# Replacements in a minibinder against a DUF1937 protein

The target is a DUF1937 domain-containing protein from Halodesulfovibrio.

Target sequence: MLNIYLTCPYTYSDKSICREQFDVAAQLASQVIASGELIFSPVLLGHPIILQHTSFPTTSYEEWALSAWEKIRHQAESLHSWADALLVVDLEGTSECTQVQLDIALFRKAEKPVRFVKPTHVQNQLVTLLEELKRSKLSRL

Starting binder sequence: QKTLEEEVEEAVDKVLERYKKKGKKLTKAMVKEIMAKLERYLKKGYLSAKTLANIRKRVEELYASQ

Computed backbone of the complex, before any changes:
């Protein structure tokens, strides 16, 4: 059983873009679960929480979302040690997303596998990729 | 064999370079987000205060040049 950390861009300041990013992350996470593996993603944890805008009307949505996202990312960093591999969702903006690139750097330094997944060909690529990662993990045991 | 500090610095610099190449503009919110993450990394010992200051200078210079 693999512990998968799923990272992708999250544009908290634009509700329609972040909804699309959340939906892609959720679809991929569903397929990881269906394959018999475990999943964590900061986007899946954070998106429903950020939408509540609990500080309304005291702070603007943008101020709230920035603060909440930073706390969620801080919590998420503790899951790096739990994770066996990093899955990076290859969306528009992934290469320019500092948090995604920092996740990649930390996982590579920890010598944990990093793999990129495109949303458009997910089913076949994901199954093959997860089988490869499981084989690789078992050979190190 | 890169240190964690070198990996972190390279990751940020590559993001800044991609913004420059694509003609994309950093926003004030993005600058704040980058610096908040790096300050947390400083507290964790992932990078030195000198490296943080160097990265901050490069981020602010790119932002100002826009």
């Amino acid at each position: 059983m693999l512990n998968i950390y799923l990272t992708c861009p999250y544009t908290y300041s634009d509700k329609s873009i972040c909804r699309e990013q959340f939906d892609v992350a959720a679809q991929l996470a569903s397929q990881v679960i269906a394959s018999g593996e475990l999943i964590f993603s900061p986007v899946l944890l954070g998106h429903p929480i950020i939408l509540q805008h609990t500080s309304f009307p005291t702070t603007s949505y943008e101020e709230w979302a920035l603060s909440a996202w930073e706390k969620i990312r801080h919590q998420a960093e503790s899951l790096h040690s739990w994770a066996d591999a990093l899955l990076v969702v290859d969306l528009e903006g992934t290469s320019e997303c500092t948090q995604v690139q920092l996740d990649i750097a930390l996982f590579r330094k920890a010598e944990k596998p990093v793999r990129f997944v495109k949303p458009t060909h997910v089913q076949n690529q994901l199954v093959t990729l997860l089988e490869e990662l499981k084989r690789s993990k078992l050979s190190r045991l | 064999q890169k240190t964690l500090e070198e990996e972190v610095e390279e990751a940020v610099d590559k993001v800044l370079e991609r913004y420059k190449k694509k003609g994309k503009k950093l926003t004030k919110a993005m600058v704040k987000e980058i610096m908040a993450k790096l300050e947390r990394y400083l507290k964790k010992g992932y990078l030195s205060a000198k490296t943080l200051a160097n990265i901050r200078k490069r981020v602010e210079e790119l932002y100002a040049s826009q």

All structures and binding changes described here come from computational prediction, not from measurement.

## Trial 1

Q: What does Y41S, in the binder's second helix, do to the starting design?

A: Predicted affinity falls sharply. Y41 rests against target L102 and L106, and with serine the binder cannot be placed reliably. This hydrophobic patch probably needs a large side chain to cover it. The starting design remains the baseline.

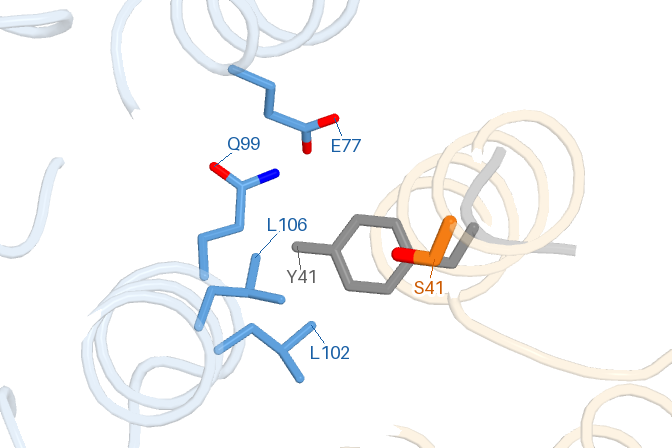
Y41S, with the old side chain in gray, the new one in orange and target E77, Q99, L102 and L106 in blue. In every panel, a dashed line is a polar contact in that particular model; some don't hold up in repeat predictions, and the text doesn't count them.

## Trial 2

Q: How does K44L, further along that helix, fare?

A: It is disfavored by the calculation and dropped. K44 forms a salt bridge with target E77, which the uncharged leucine only grazes. Binder Y41 also loses contact with target L106, so the cost may involve both charge and packing.

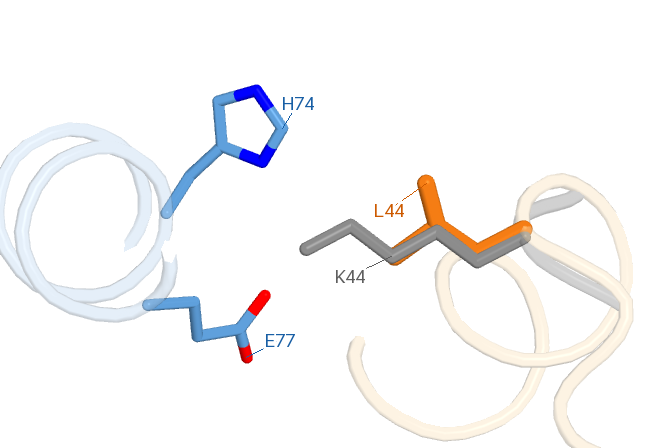
K44L beside target H74 and E77.

## Trial 3

Q: What happens when R18F and K22P enter the first helix together?

A: The variant is predicted to bind far worse, and the baseline stands. R18 hydrogen-bonds to the backbone of target S95, and K22 pairs with target E96. Neither new side chain can do this, and proline tends to disrupt helices, but no dependable complex emerges and the blame cannot be divided.

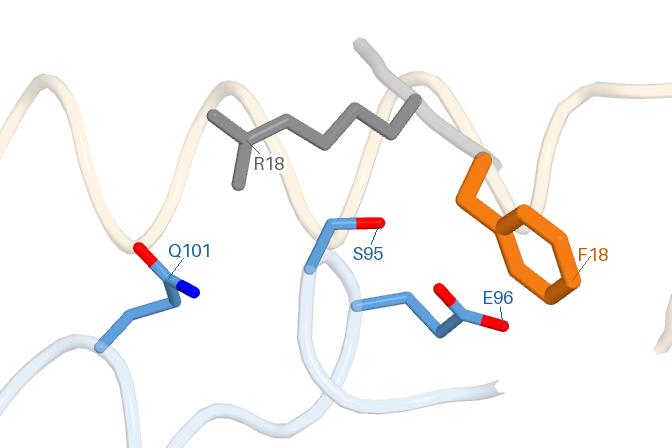
R18F near target S95, E96 and Q101.

## Trial 4

Q: Does E33S, in the second helix, make a difference?

A: Predicted affinity is about unchanged, so E33 stays. The glutamate lies near the similarly charged target E70, whereas serine hydrogen-bonds to it. The contacts do not explain why this apparent relief brings no gain.

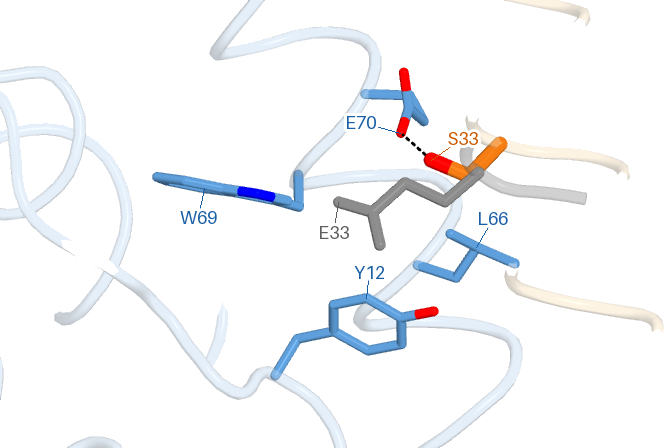
E33S among target Y12, L66, W69 and E70.

## Trial 5

Q: What comes of combining E7W and A11K in the first helix?

A: The pair is computed to be highly unfavorable and is discarded. E7 only brushes target A105, while A11 sits against target Q101. The variant has no trustworthy binding geometry. A long lysine may not fit where alanine does, though the tryptophan could also contribute.

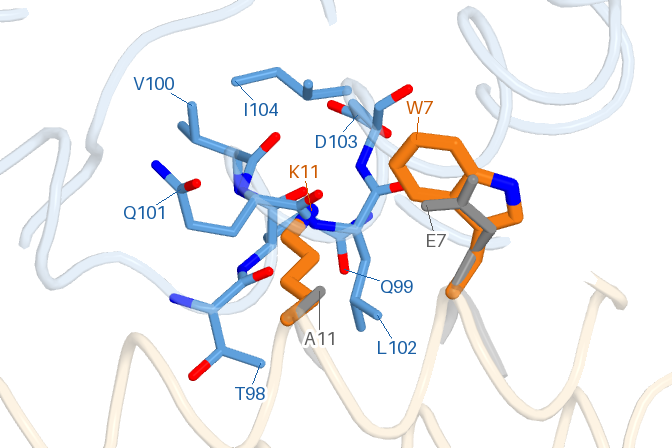
A11K and E7W laid onto the baseline's pose, along target residues T98 to I104.

## Trial 6

Q: And A11N on its own?

A: Predicted affinity drops steeply, so alanine is retained. The binder, which had A11 against target Q101, no longer settles convincingly on the target. Since even asparagine is not tolerated, the position probably needs a very small, nonpolar residue, and alanine's preference for helices may matter too.

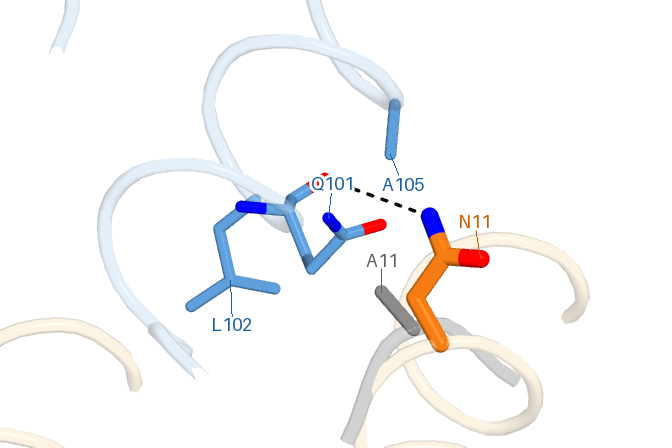
A11N facing target Q101, L102 and A105.

## Trial 7

Q: How do Y19H and K22S, late in the first helix, affect the design?

A: It is predicted to bind worse, and neither is kept. Histidine preserves the tyrosine's contact with target E96, but serine gives up the salt bridge to that residue, and binder K24 loses its own as well. Weaker charge pairing is a plausible cause, although the replacements are not tested separately.

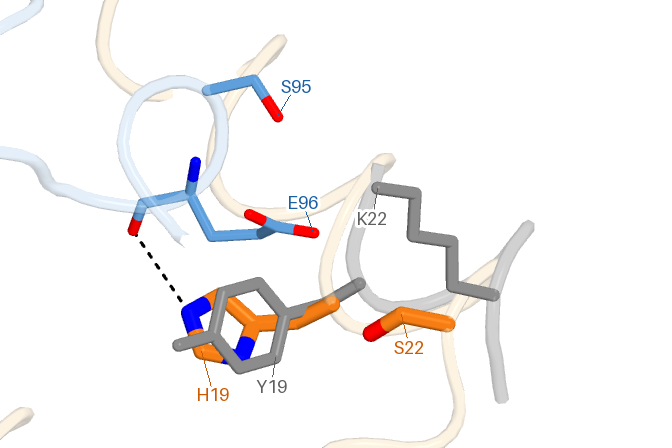
Y19H and K22S next to target S95 and E96.

## Trial 8

Q: What follows from L4H in the first helix with A29R in the second?

A: The calculation strongly disfavors them, leaving the baseline intact. L4 nestles against target L106 and K109, while A29 scarcely reaches target Y12. Histidine may spoil the hydrophobic fit, or arginine may crowd its surroundings; the variant's placement is too uncertain to tell.

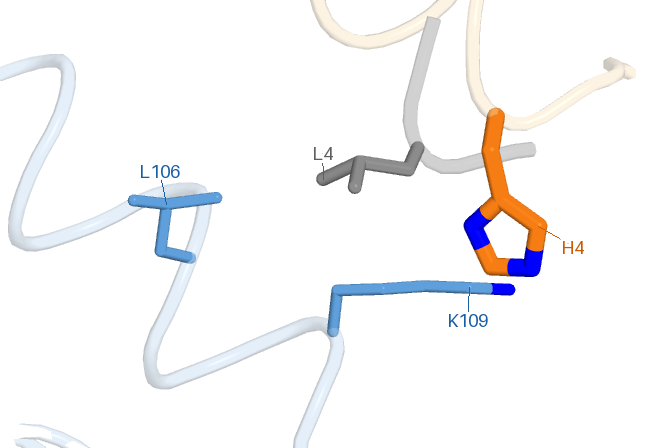
L4H laid onto the baseline's pose, with target L106 and K109.

## Trial 9

Q: What is the effect of E7L in the first helix?

A: Predicted affinity rises, and this variant becomes the baseline. Glutamate makes only a glancing contact with target A105, whereas leucine lies against target K109. Lysine has a long hydrocarbon stem beneath its charge, which likely suits a nonpolar neighbor. Binder E33 also gains contact with target L66.

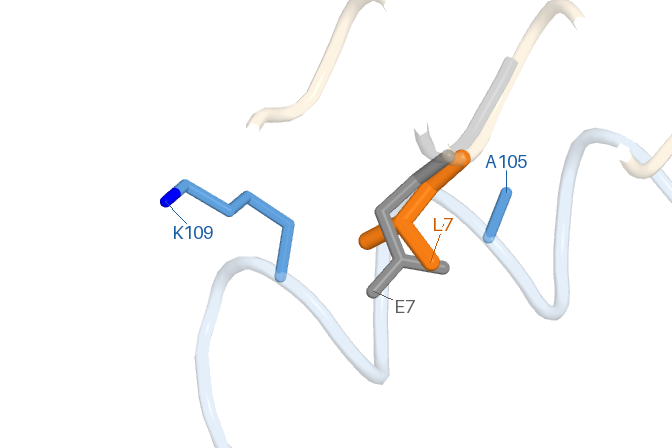
E7L alongside target A105 and K109.

## Trial 10

Q: How does the new baseline respond to L7R and R40K, one in each helix?

A: Predicted binding is far worse, so both are rejected. L7 contacts target K109, and R40 forms salt bridges with target E70 and E77 and a hydrogen bond with H74. No reliable complex is found for the variant. Arginine at position 7 may repel target K109, while lysine at 40 keeps the charge but lacks arginine's broad hydrogen-bonding group.

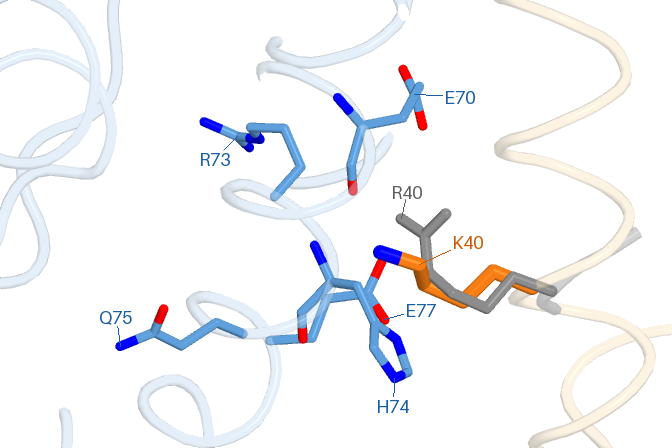
R40K laid onto the baseline's pose, near target E70, R73, H74 and E77.

## Trial 11

Q: What does K37A, in the middle of the second helix, bring?

A: It is favored by the calculation and joins E7L in the baseline. K37 pairs with target E70 and hydrogen-bonds to target Q99, but also sits near the target's positive R73. Alanine makes little contact, yet binder A36 now meets target E70, and binder R18 regains its bond to the target S95 backbone. Removing the lysine may ease crowding or repulsion, although binder R40 now approaches R73 instead.

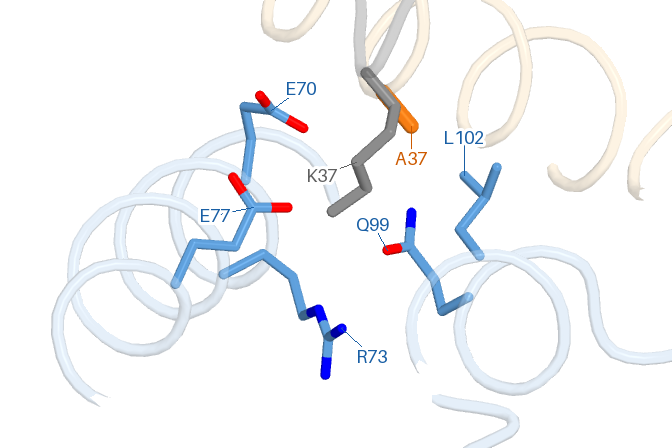
K37A amid target E70, R73, E77, Q99 and L102.

## Trial 12

Q: What about the adjacent second-helix replacements R40H and Y41I?

A: Predicted affinity falls a long way, and the baseline holds. Histidine still touches target H74 but loses the arginine's salt bridges to E70 and E77 and its hydrogen bond to Q99. Isoleucine reaches target L102 but not the tyrosine's other partners, E77 and L106. Both side chains seem too short, though their separate costs are unknown.

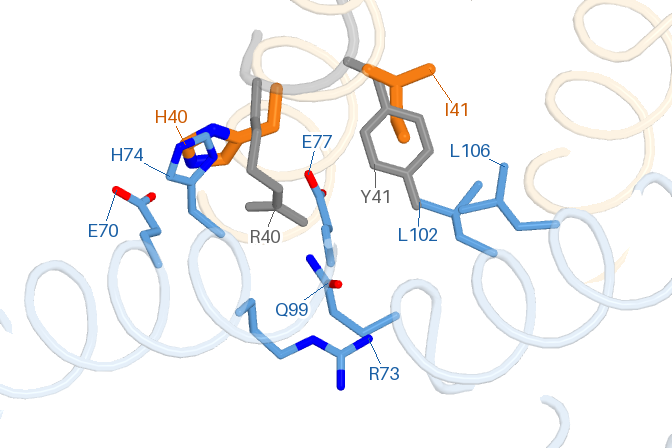
R40H and Y41I opposite target E70, H74, E77, Q99, L102 and L106.

## Trial 13

Q: How do L7M and R18S, both in the first helix, turn out?

A: Together they are computed to be favorable, and both enter the baseline. Methionine keeps the leucine's contact with target K109 and adds A105 and R108. Serine hydrogen-bonds to target S95 and E96, where arginine bonded to the S95 backbone, and binder K22 gains a bond to S95. This trial alone cannot apportion the credit.

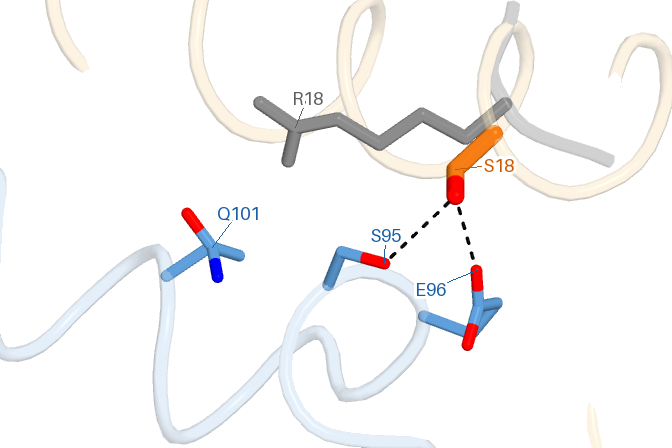
R18S close to target S95, E96 and Q101.

## Trial 14

Q: What does I34N do in the second helix?

A: The calculation has no clear preference, so I34 remains. Asparagine keeps the isoleucine's contact with target T98 and adds a hydrogen bond, but binder S18 and K22 lose their bonds to target S95. The gain and losses may cancel.

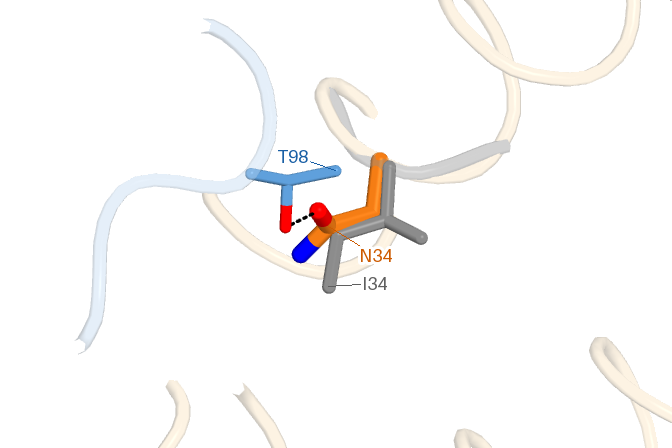
I34N beside target T98.

## Trial 15

Q: How does K2L, in the binder's opening loop, compare with the baseline?

A: It is predicted to bind about equally well and is not adopted. Either residue hydrogen-bonds to target K109 through its own backbone, which probably makes the side chain unimportant.

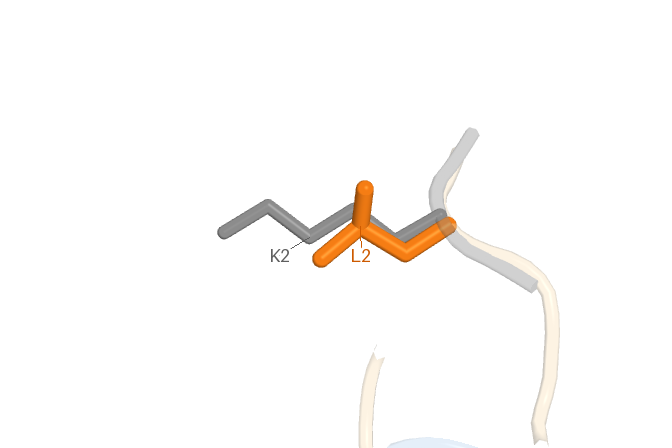
K2L, with no target residue near enough to be drawn.

## Trial 16

Q: What results from V12Y in the first helix?

A: The replacement is heavily disfavored by the calculation, and valine stays. V12 hardly meets target L102. The tyrosine reaches target T98, as does binder V15, but binder Y41 parts from target L106. The bulky ring may shift how the helices sit, costing more than the new contacts supply.

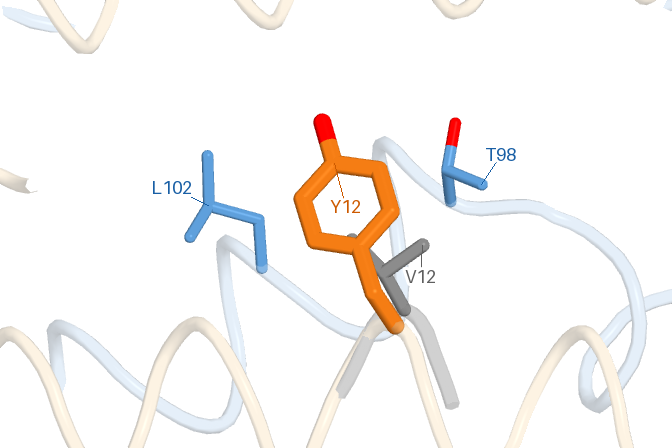
V12Y near target T98 and L102.

## Trial 17

Q: What if M7L puts leucine back in the first helix?

A: Predicted affinity holds roughly steady, and the baseline keeps methionine. Leucine retains contact with target K109 but not A105 or R108, so the extra reach seems to add little. This points to R18S as the likelier source of the gain in trial 13.

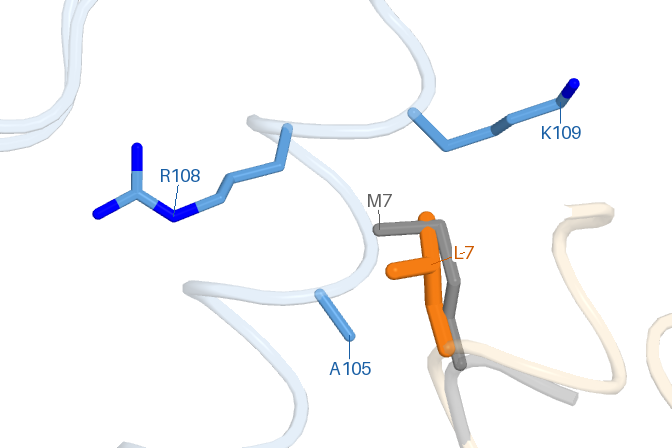
M7L with target A105, R108 and K109.

## Trial 18

Q: What happens when Y41F removes a hydroxyl from the second helix?

A: The change is computed to be about neutral, and tyrosine is kept. Phenylalanine loses contact with target E77 but still covers L102 and L106. Set beside Y41S, this suggests that the ring matters much more than the hydroxyl.

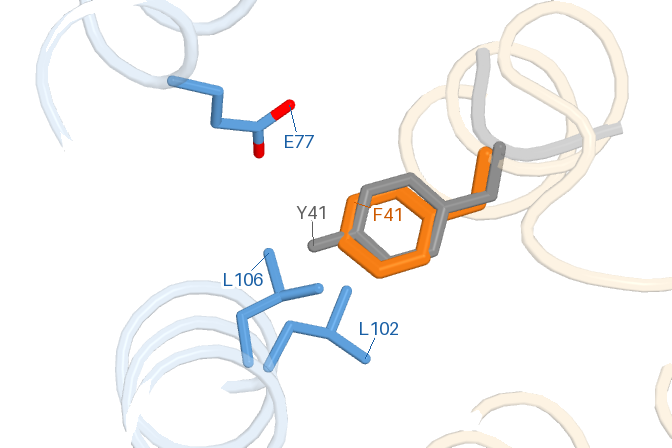
Y41F facing target E77, L102 and L106.

## The final design and what the target wants

The best design carries E7M, R18S and K37A. It is predicted to bind far better than the start, with a confidently modelled interface.

Final sequence: QKTLEEMVEEAVDKVLESYKKKGKKLTKAMVKEIMAALERYLKKGYLSAKTLANIRKRVEELYASQ

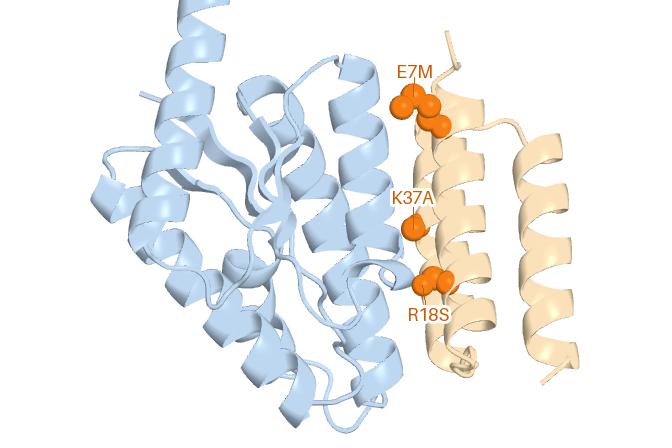
The whole final complex, with the target in pale blue, the binder in pale orange and side chains that differ from the start as orange spheres.

The predictions favor a binder that covers the target helix from Q101 to K109 with nonpolar side chains. That means an aromatic ring at binder position 41, leucine or methionine at 7, alanine at 11 and probably leucine at 4, though that position changes only as part of a pair.

Around this core, they favor positive residues facing the target's glutamates: lysine at binder position 44 for target E77 and, on evidence from paired replacements, arginine at 40 for E70 and E77 and lysine at 22 for E96. Small residues are preferred at 37, where alanine improves on lysine, and apparently at 18, where serine can hydrogen-bond.

The changes to avoid are extra bulk at binder positions 11 and 12, loss of the ring at 41, and loss of the salt bridges to target E77 and E96. An added hydrogen bond at binder position 33 or 34 is not enough to raise predicted affinity.